# Mutations in an antibody Fv against a DUF4440 protein

The target is a bacterial DUF4440 domain-containing protein.

Target sequence: MTLERWENIIGNIKDNFKVEEQGNEHFDEHGGIDVEFIIFKGPLGKMKLEFITKPVVLDKKTFYSQRIGSETQVEYIYSKDEKSRKFKAHKDEDGEWKEINEISL

Starting Fv: VH: QVQLVQSGAEVKKPGASVKVSCKASGYTLTEDTIHWVRQAPGQGLEWMGRIDTNDGDTKYAPRLQDRVTMTRDTSTSTVYMELSSLRSEDTAVYYCARLLITPDPNANVWGQGTTVTVSS VL: DVVMTQSPLSLPVTLGQPASISCKSSQSLQLIPGVNLLNWFQQRPGQSPRRLIYKASDRSSGVPDRFSGSGSGTDFTLKISRVEAEDVGVYYCMQQLPILSTFGQGTRLEIK

Here is the predicted structure of the unmutated complex.
């Protein structure tokens, strides 16, 4: 999913449906995750679309412990330039979000 | 169980108006969208418009926009379609329909149809 | 206005053989990725229409599994894997975009 396609989807939603909420959230995990979302009365009832942007993982380093019961440590190396962009769609079912679709770009 | 029951057949002269009713039974008409579809003799289905029963918002087919009016009365669970300035080509069976895009078995319900005949 | 074009308009089929009906839209019916606002209806002689398929590929409750829908965007297909006598009738595609809806011209299916 490209940013341009996401903006076109947002435009379609605003032109065709009653928007209930729209916003952005940032999470520090996984090298920084940005989520843009829109909640609206859609063709499947109340829906939420999400556009999730995070850095591409370039490397994974695993650290093993020789002690019994010790946890394996993992370190990720993230791209400064390349981003992973995902689209998620949800519908409301009895007050809970149920995922309909997930599309990677 | 869930049904849309329409008013009876009508015979009209050109230039008159007709108002067809569509009464919901087996559920309450409060958060729904009702479509109106007509079918002239031997012809295909023609979408006329729809009404949101929650707020009364309407959308009409451009061909009919100047002559069609859709209303609702939530207290009687009834929607209405009125077509004015009738012409002979308006002779058709008129359907109301519930057409929700969901897996619910009651998401697709059609009225029985109302025959409107326009003749001089 | 969104134009829906069906082909063929007349479809004679031998009993037990497959049938395929095409529906093309002048505009994309996929306002939301993965959600195509395209329905298929069957109208038997003297009856109100009944919905067979919604969202391009989802069968309505009570519809036999010999009916299937496919396609996305602007090109859609209804298939009947083995035509039965009760399948005689007219088949319509319908786009259900929020602003306006339109039907295709209809495809008359007959047993030859």
């Amino acid at each position: 999913m490209t940013l341009e396609r996401w903006e076109n989807i947002i435009g379609n939603i605003k032109d065709n449906f009653k928007v209930e909420e729209q916003g952005n959230e940032h999470f520090d995990e996984h090298g920084g995750i940005d989520v843009e979302f829109i909640i609206f009365k859609g063709p499947l009832g109340k829906m939420k679309l999400e556009f999730i942007t995070k850095p591409v993982v370039l490397d994974k380093k695993t650290f093993y412990s020789q002690r019994i019961g010790s946890e394996t440590q993992v370190e990720y190396i993230y791209s400064k330039d390349e981003k992973s962009r995902k689209f998620k769609a949800h519908k409301d079912e009895d007050g809970e979000w149920k995922e309909i679709n997930e599309i990677s770009l | 169980q869930v049904q849309l029951v329409q008013s009876g057949a009508e015979v009209k002269k050109p230039g008159a108006s007709v108002k067809v009713s569509c009464k919901a039974s087996g559920y309450t008409l409060t958060e729904d969208t009702i479509h109106w579809v007509r079918q002239a003799p031997g012809q295909g289905l023609e979408w006329m418009g729809r009404i949101d029963t929650n707020d009364g918002d309407t959308k009409y087919a451009p061909r009919l926009q100047d002559r069609v009016t859709m209303t609702r009365d939530t207290s009687t669970s009834t929607v209405y379609m009125e077509l004015s300035s009738l012409r002979s080509e308006d002779t058709a069976v008129y359907y109301c329909a519930r057409l929700l895009i969901t897996p619910d078995p009651n998401a697709n319900v059609w009225g029985q149809g109302t025959t409107v005949t326009v003749s001089s | 206005d969104v134009v829906m074009t069906q082909s063929p308009l007349s479809l004679p089929v031998t009993l037990g053989q497959p049938a395929s009906i095409s529906c093309k839209s002048s505009q994309s019916l996929q306002l939301i990725p993965g959600v195509n606002l395209l329905n298929w209806f069957q109208q038997r002689p003297g009856q109100s229409p009944r919905r067979l398929i919604y969202k391009a590929s989802d069968r309505s409750s009570g519809v036999p599994d010999r009916f299937s829908g496919s396609g996305s965007g602007t090109d859609f297909t209804l298939k009947i894997s083995r035509v039965e006598a009760e399948d005689v009738g007219v088949y319509y595609c319908m786009q259900q975009l929020p602003i306006l809806s339109t039907f295709g011209q209809g495809t008359r299916l007959e047993i030859k």

All structures and outcomes here are model predictions, and none has been checked by experiment.

## L:P98S

Serine replaces L:P98 in CDR-L3, which rests against target N16 and F17. (H: and L: mark the binder's heavy and light chains, target residues have no prefix, and each chain is numbered sequentially.) Does this mutant bind less well than the starting design?

No, it is predicted to bind far better, and it becomes the working design. Serine only grazes N16, but the binder shifts: L:I32 leaves F40 and P43 and gains F87, while L:L31 loses N12. The benefit may come from this reseating, perhaps allowed by a less constrained backbone.

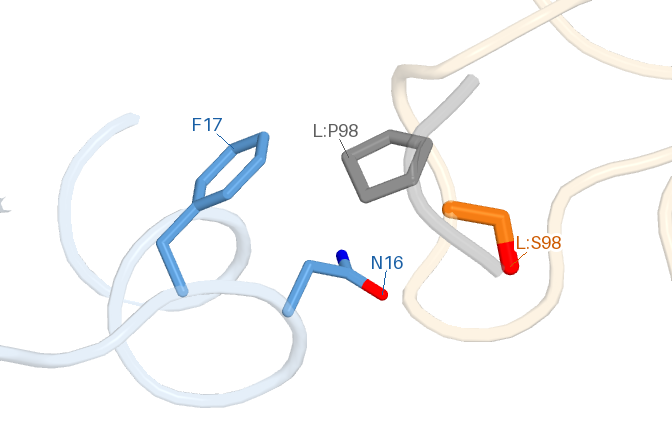
L:P98S beside target N16 and F17, with the old side chain gray, the new one orange and target residues blue. Each close-up shows one of several predicted models, with close polar atoms joined by dashes; the text counts only contacts that most of the models share.

## L:Q96V

Valine replaces L:Q96, a CDR-L3 residue lying against target P43. Put plainly, does this help or harm binding?

It harms predicted binding, so glutamine stays. Valine makes only faint contact with F17 and P43, and its short, branched side chain probably cannot reach as far.

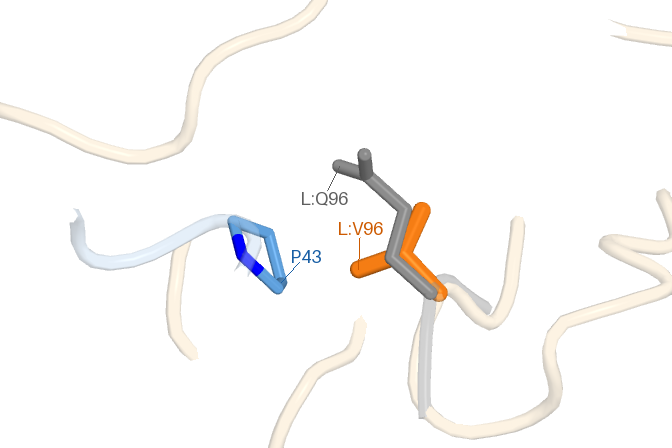
L:Q96V beside target P43.

## L:I99K

In CDR-L3, L:I99 touches target N16 and forms a backbone hydrogen bond to it. Would lysine here make the binder better?

Probably, yes, and L:I99K joins the working design. Both interactions with N16 persist, so the contacts do not explain the gain. Lysine may suit this polar spot because it offers a hydrocarbon stem for packing and a charged tip that is comfortable in water.

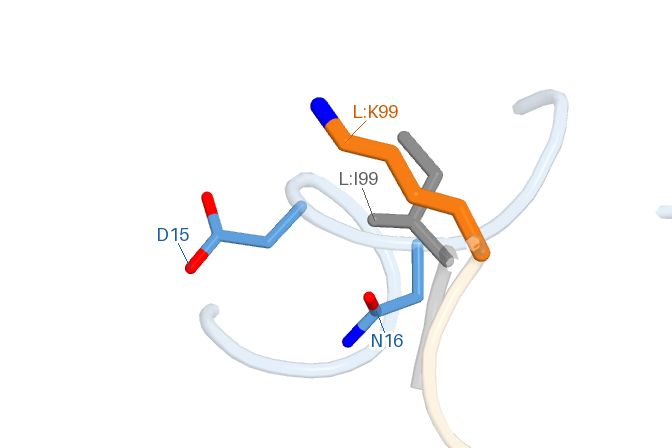
L:I99K with target D15 and N16.

## H:T102Y

H:T102 in CDR-H3 just brushes target L44. How would binding shift with tyrosine in its place?

It would likely weaken a great deal, and the mutation is dropped. Tyrosine does settle against P43, so a closer contact is no guarantee of improvement. The loop may depend on threonine's small, branched side chain for its shape.

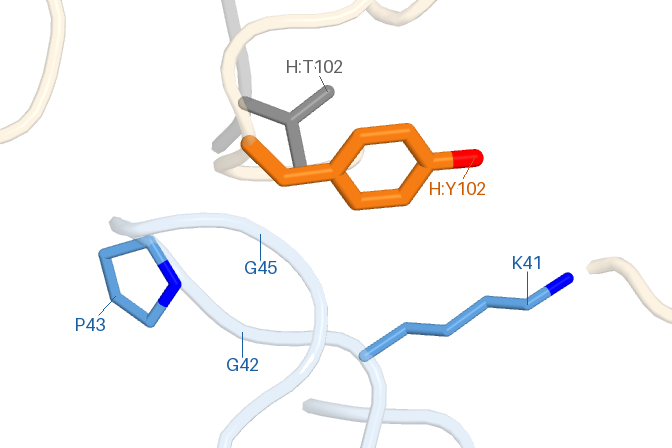
H:T102Y near target K41, G42, P43 and G45, with the old binder laid onto the new pose.

## H:T102M

Methionine now replaces the same threonine, with its light touch on target L44. What is the impact on binding strength?

Predicted strength falls sharply, so threonine stays. Methionine meets K41 and the binder moves. H:R50 gains a salt bridge to D15, but H:D55 loses its own to K18, and H:I101 transfers its backbone hydrogen bond and packing from P43 to N16. Two larger residues both fare badly, which suggests that this position needs a compact one.

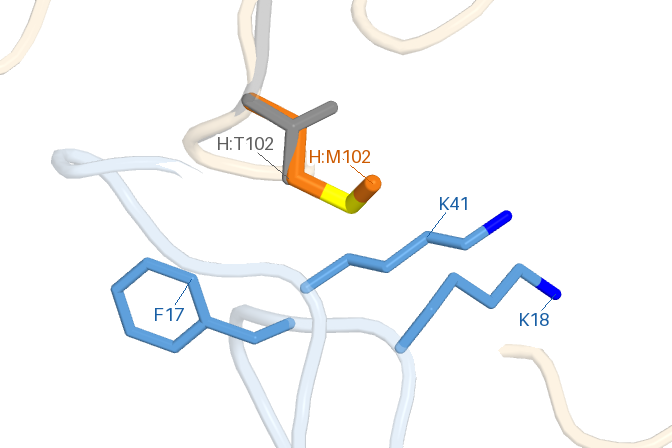
H:T102M near target F17, K18 and K41, with the old binder laid onto the new pose.

## L:S98N

Asparagine replaces L:S98, which only grazes target N16. Is this mutant a gain or a loss for binding?

It is a large predicted loss, and serine is kept. Asparagine touches N16 just as lightly, while the binder shifts on the target. That movement may be the cost, but the local contacts offer no explanation.

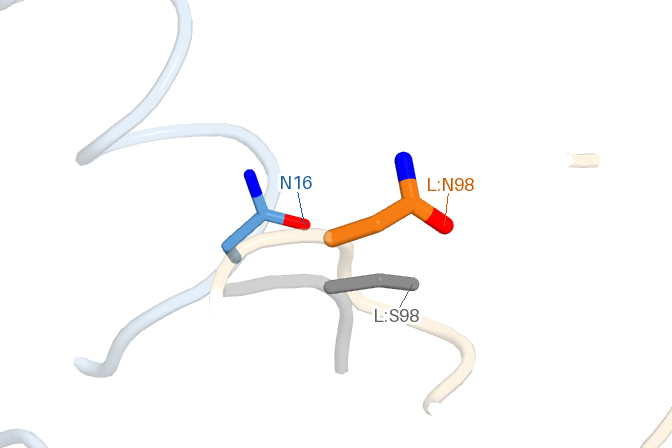
L:S98N beside target N16.

## H:I101P

H:I101 in CDR-H3 lies against target P43 and L44, with a backbone-to-backbone hydrogen bond to P43. Does a proline mutant bind less well than the working design?

No, it is predicted to bind about as well, and it is not adopted. Proline, which has no backbone NH, loses the hydrogen bond and meets F17 in a shifted pose. The H:D55 salt bridge to K18 goes, as do the contacts of L:P33 with M1 and L:L37 with L44. New contacts plausibly compensate: H:T102 reaches G42, and H:P103 reaches P43 and G45.

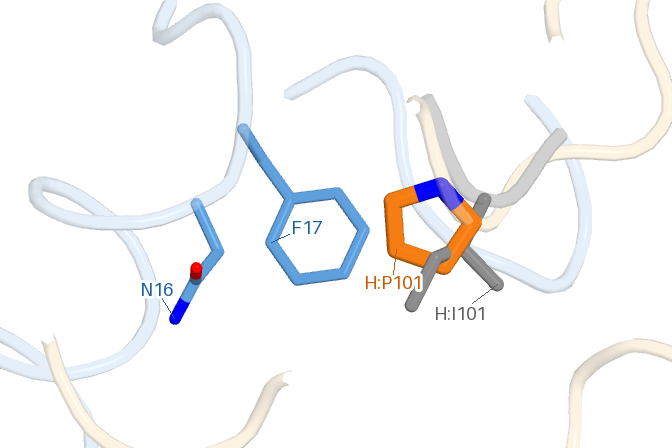
H:I101P near target N16 and F17, with the old binder laid onto the new pose.

## L:D58L

Leucine replaces L:D58, a CDR-L2 residue that scarcely reaches target L105. Does that help or harm binding?

Neither, really, in the prediction, so aspartate remains. Leucine's contact with target L105 is equally marginal. The position seems too peripheral for a hydrophobic side chain to bury useful surface.

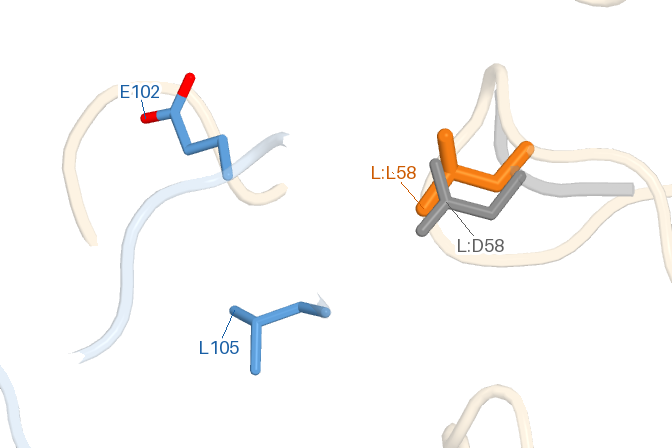
L:D58L with target E102 and L105.

## H:I101M

Methionine replaces H:I101, which hydrogen-bonds to the backbone of target P43 and leans on P43 and L44. Would this make the binder better?

Probably, yes, and H:I101M is carried forward. The hydrogen bond and both packing partners are retained. With no new contact to account for the gain, one possibility is that flexible, unbranched methionine fits this nonpolar stretch of target loop more closely.

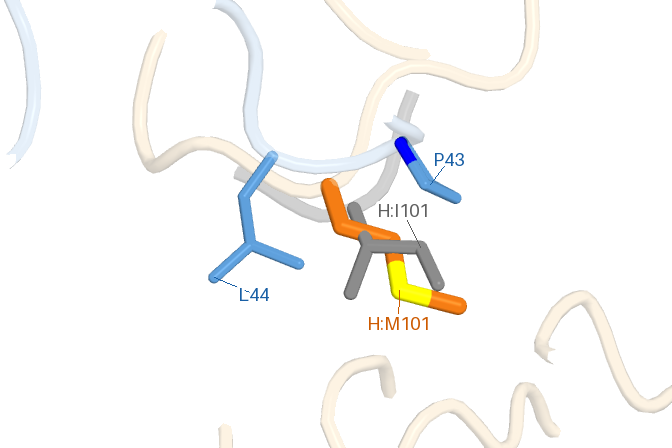
H:I101M with target P43 and L44.

## L:Q96W

L:Q96 still sits against target P43. How would binding shift if it became tryptophan?

It would likely weaken, so the working design is unchanged. Tryptophan keeps the P43 contact, but CDR-H3 adjusts: H:L100 gains P43, and H:T102 gains L44 as H:M101 loses it. The bulky ring may disturb the neighboring loop's fit. Since smaller valine also does worse, glutamine's length or polarity appears to matter.

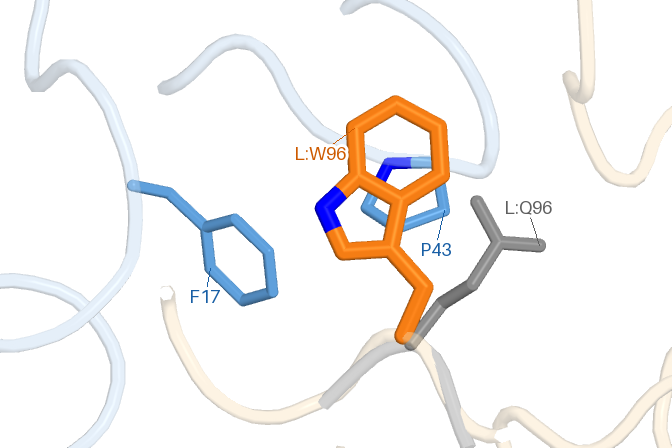
L:Q96W with target F17 and P43.

## L:P33F

Phenylalanine replaces L:P33 in CDR-L1, which contacts target M1 and R5 in the working design. What does this do to binding strength?

Computed strength decreases, and proline stays. The binder takes a different pose, with the aromatic ring among target M47, L49, A89 and L105. These hydrophobic partners suit phenylalanine, yet apparently do not make up for losing the arrangement that proline supports.

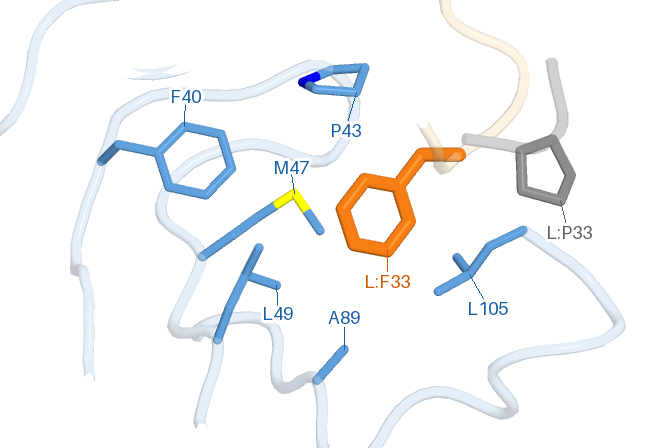
L:P33F among target F40, P43, M47, L49, A89 and L105, with the old binder laid onto the new pose.

## L:P33G

Glycine at the same position removes the ring that meets target M1 and R5. Is that a gain or a loss for binding?

It is a heavy loss in the model, and the mutant is set aside. The pose again differs, with glycine only skimming I103. Both substitutions at this position suggest that proline's rigidity holds CDR-L1 in shape. Glycine may fare worse because it adds flexibility and offers no side chain in return.

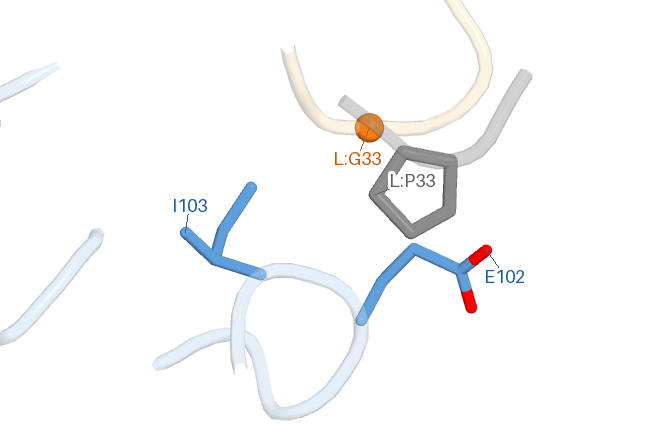
L:P33G near target E102 and I103, with the old binder laid onto the new pose.

## L:S98Y

Tyrosine replaces L:S98 and its glancing contact with target N16. Does this mutant bind less well than the working design?

No, it is expected to bind about equally well, and serine is retained. Tyrosine makes fuller contact with N16 to no clear benefit. Because serine and tyrosine both do well where proline and asparagine do poorly, size alone cannot explain this position.

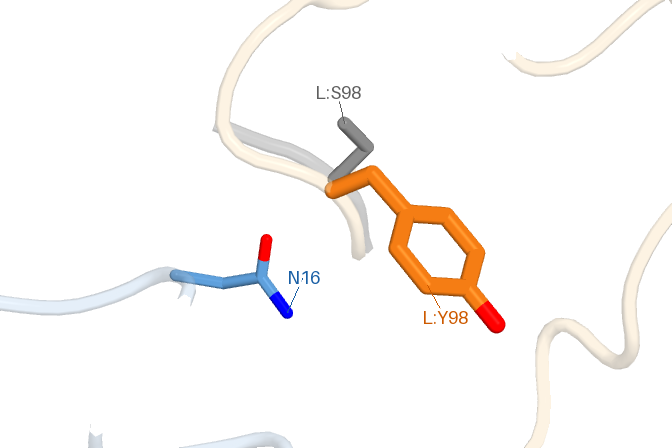
L:S98Y beside target N16.

## L:K99P

Proline replaces L:K99, which rests against target N16 and hydrogen-bonds to it through the backbone. Does the mutation help or harm?

It harms modelled binding, so lysine stays. Proline still touches N16, but the hydrogen bond is gone. Isoleucine and lysine both have a backbone NH to donate and proline does not, which is the likely cause.

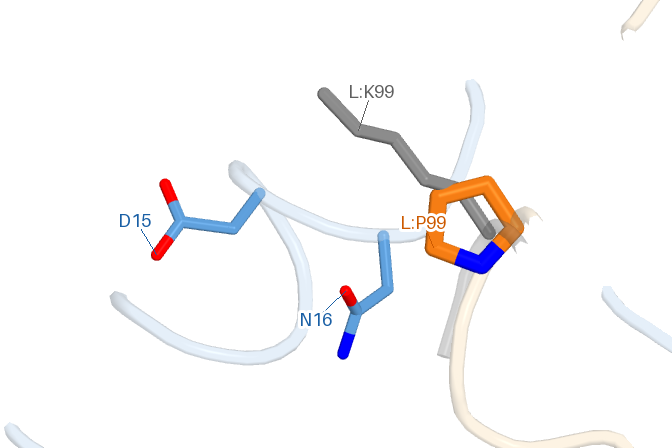
L:K99P with target D15 and N16.

## H:E31Y

H:E31 in CDR-H1 makes only slight contact with target K41. Would tyrosine here make the binder better?

Probably not; predicted binding looks unchanged, and glutamate remains. Tyrosine forms a hydrogen bond to E20 and lies along K41 and K46. These additions may merely offset the loss of a negative charge near the two lysines.

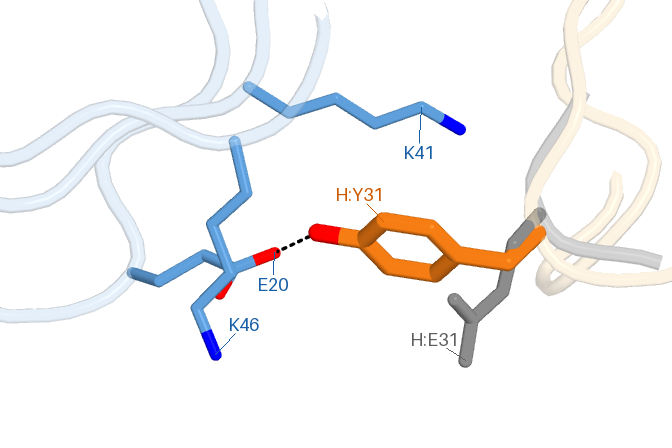
H:E31Y with target E20, K41 and K46.

## L:P98S/L:I99K/H:I101M

This combination is the best of the series. It is predicted to bind far better than the starting design, and its interface is modelled with confidence.

Final Fv: VH: QVQLVQSGAEVKKPGASVKVSCKASGYTLTEDTIHWVRQAPGQGLEWMGRIDTNDGDTKYAPRLQDRVTMTRDTSTSTVYMELSSLRSEDTAVYYCARLLMTPDPNANVWGQGTTVTVSS VL: DVVMTQSPLSLPVTLGQPASISCKSSQSLQLIPGVNLLNWFQQRPGQSPRRLIYKASDRSSGVPDRFSGSGSGTDFTLKISRVEAEDVGVYYCMQQLSKLSTFGQGTRLEIK

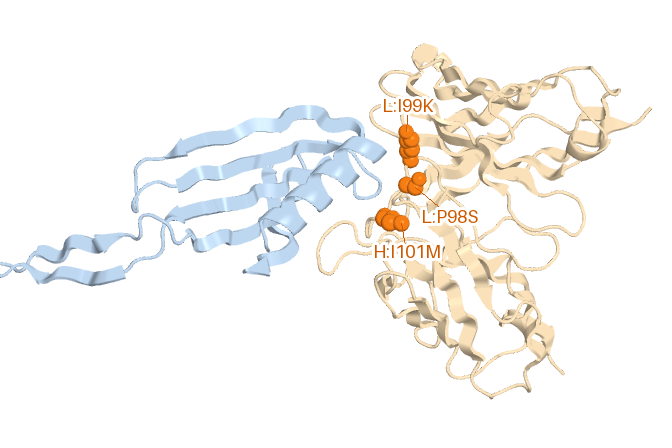
The final complex, with the target pale blue, the binder pale orange and the side chains of L:P98S/L:I99K/H:I101M as orange spheres.

## What this target wants from a binder

The predictions favor a close fit around the target loop at P43 and L44. Methionine is the best residue tried at H:101, where it also forms a backbone hydrogen bond. L:L37, L:K55 and L:Q96 surround the same loop, with glutamine preferred to valine or tryptophan at L:96.

In CDR-L1, the favored design places hydrophobic L:L31 against F40 and M47, and L:I32 against L49 and F87. Rigid L:P33 meets M1 and R5, while L:Q30 hydrogen-bonds to R5. In CDR-L3, L:L97 covers F17, and the predictions favor serine or tyrosine at L:98 and lysine at L:99, with its backbone bonded to N16. Acidic H:D52 and H:D55 form salt bridges with K41 and K18, respectively.

The models give no reward for the larger side chains tried at H:31 and L:58. They argue against bulk at H:102, proline or asparagine at L:98, proline at L:99, and replacing L:P33, even when the substitute finds new hydrophobic contacts.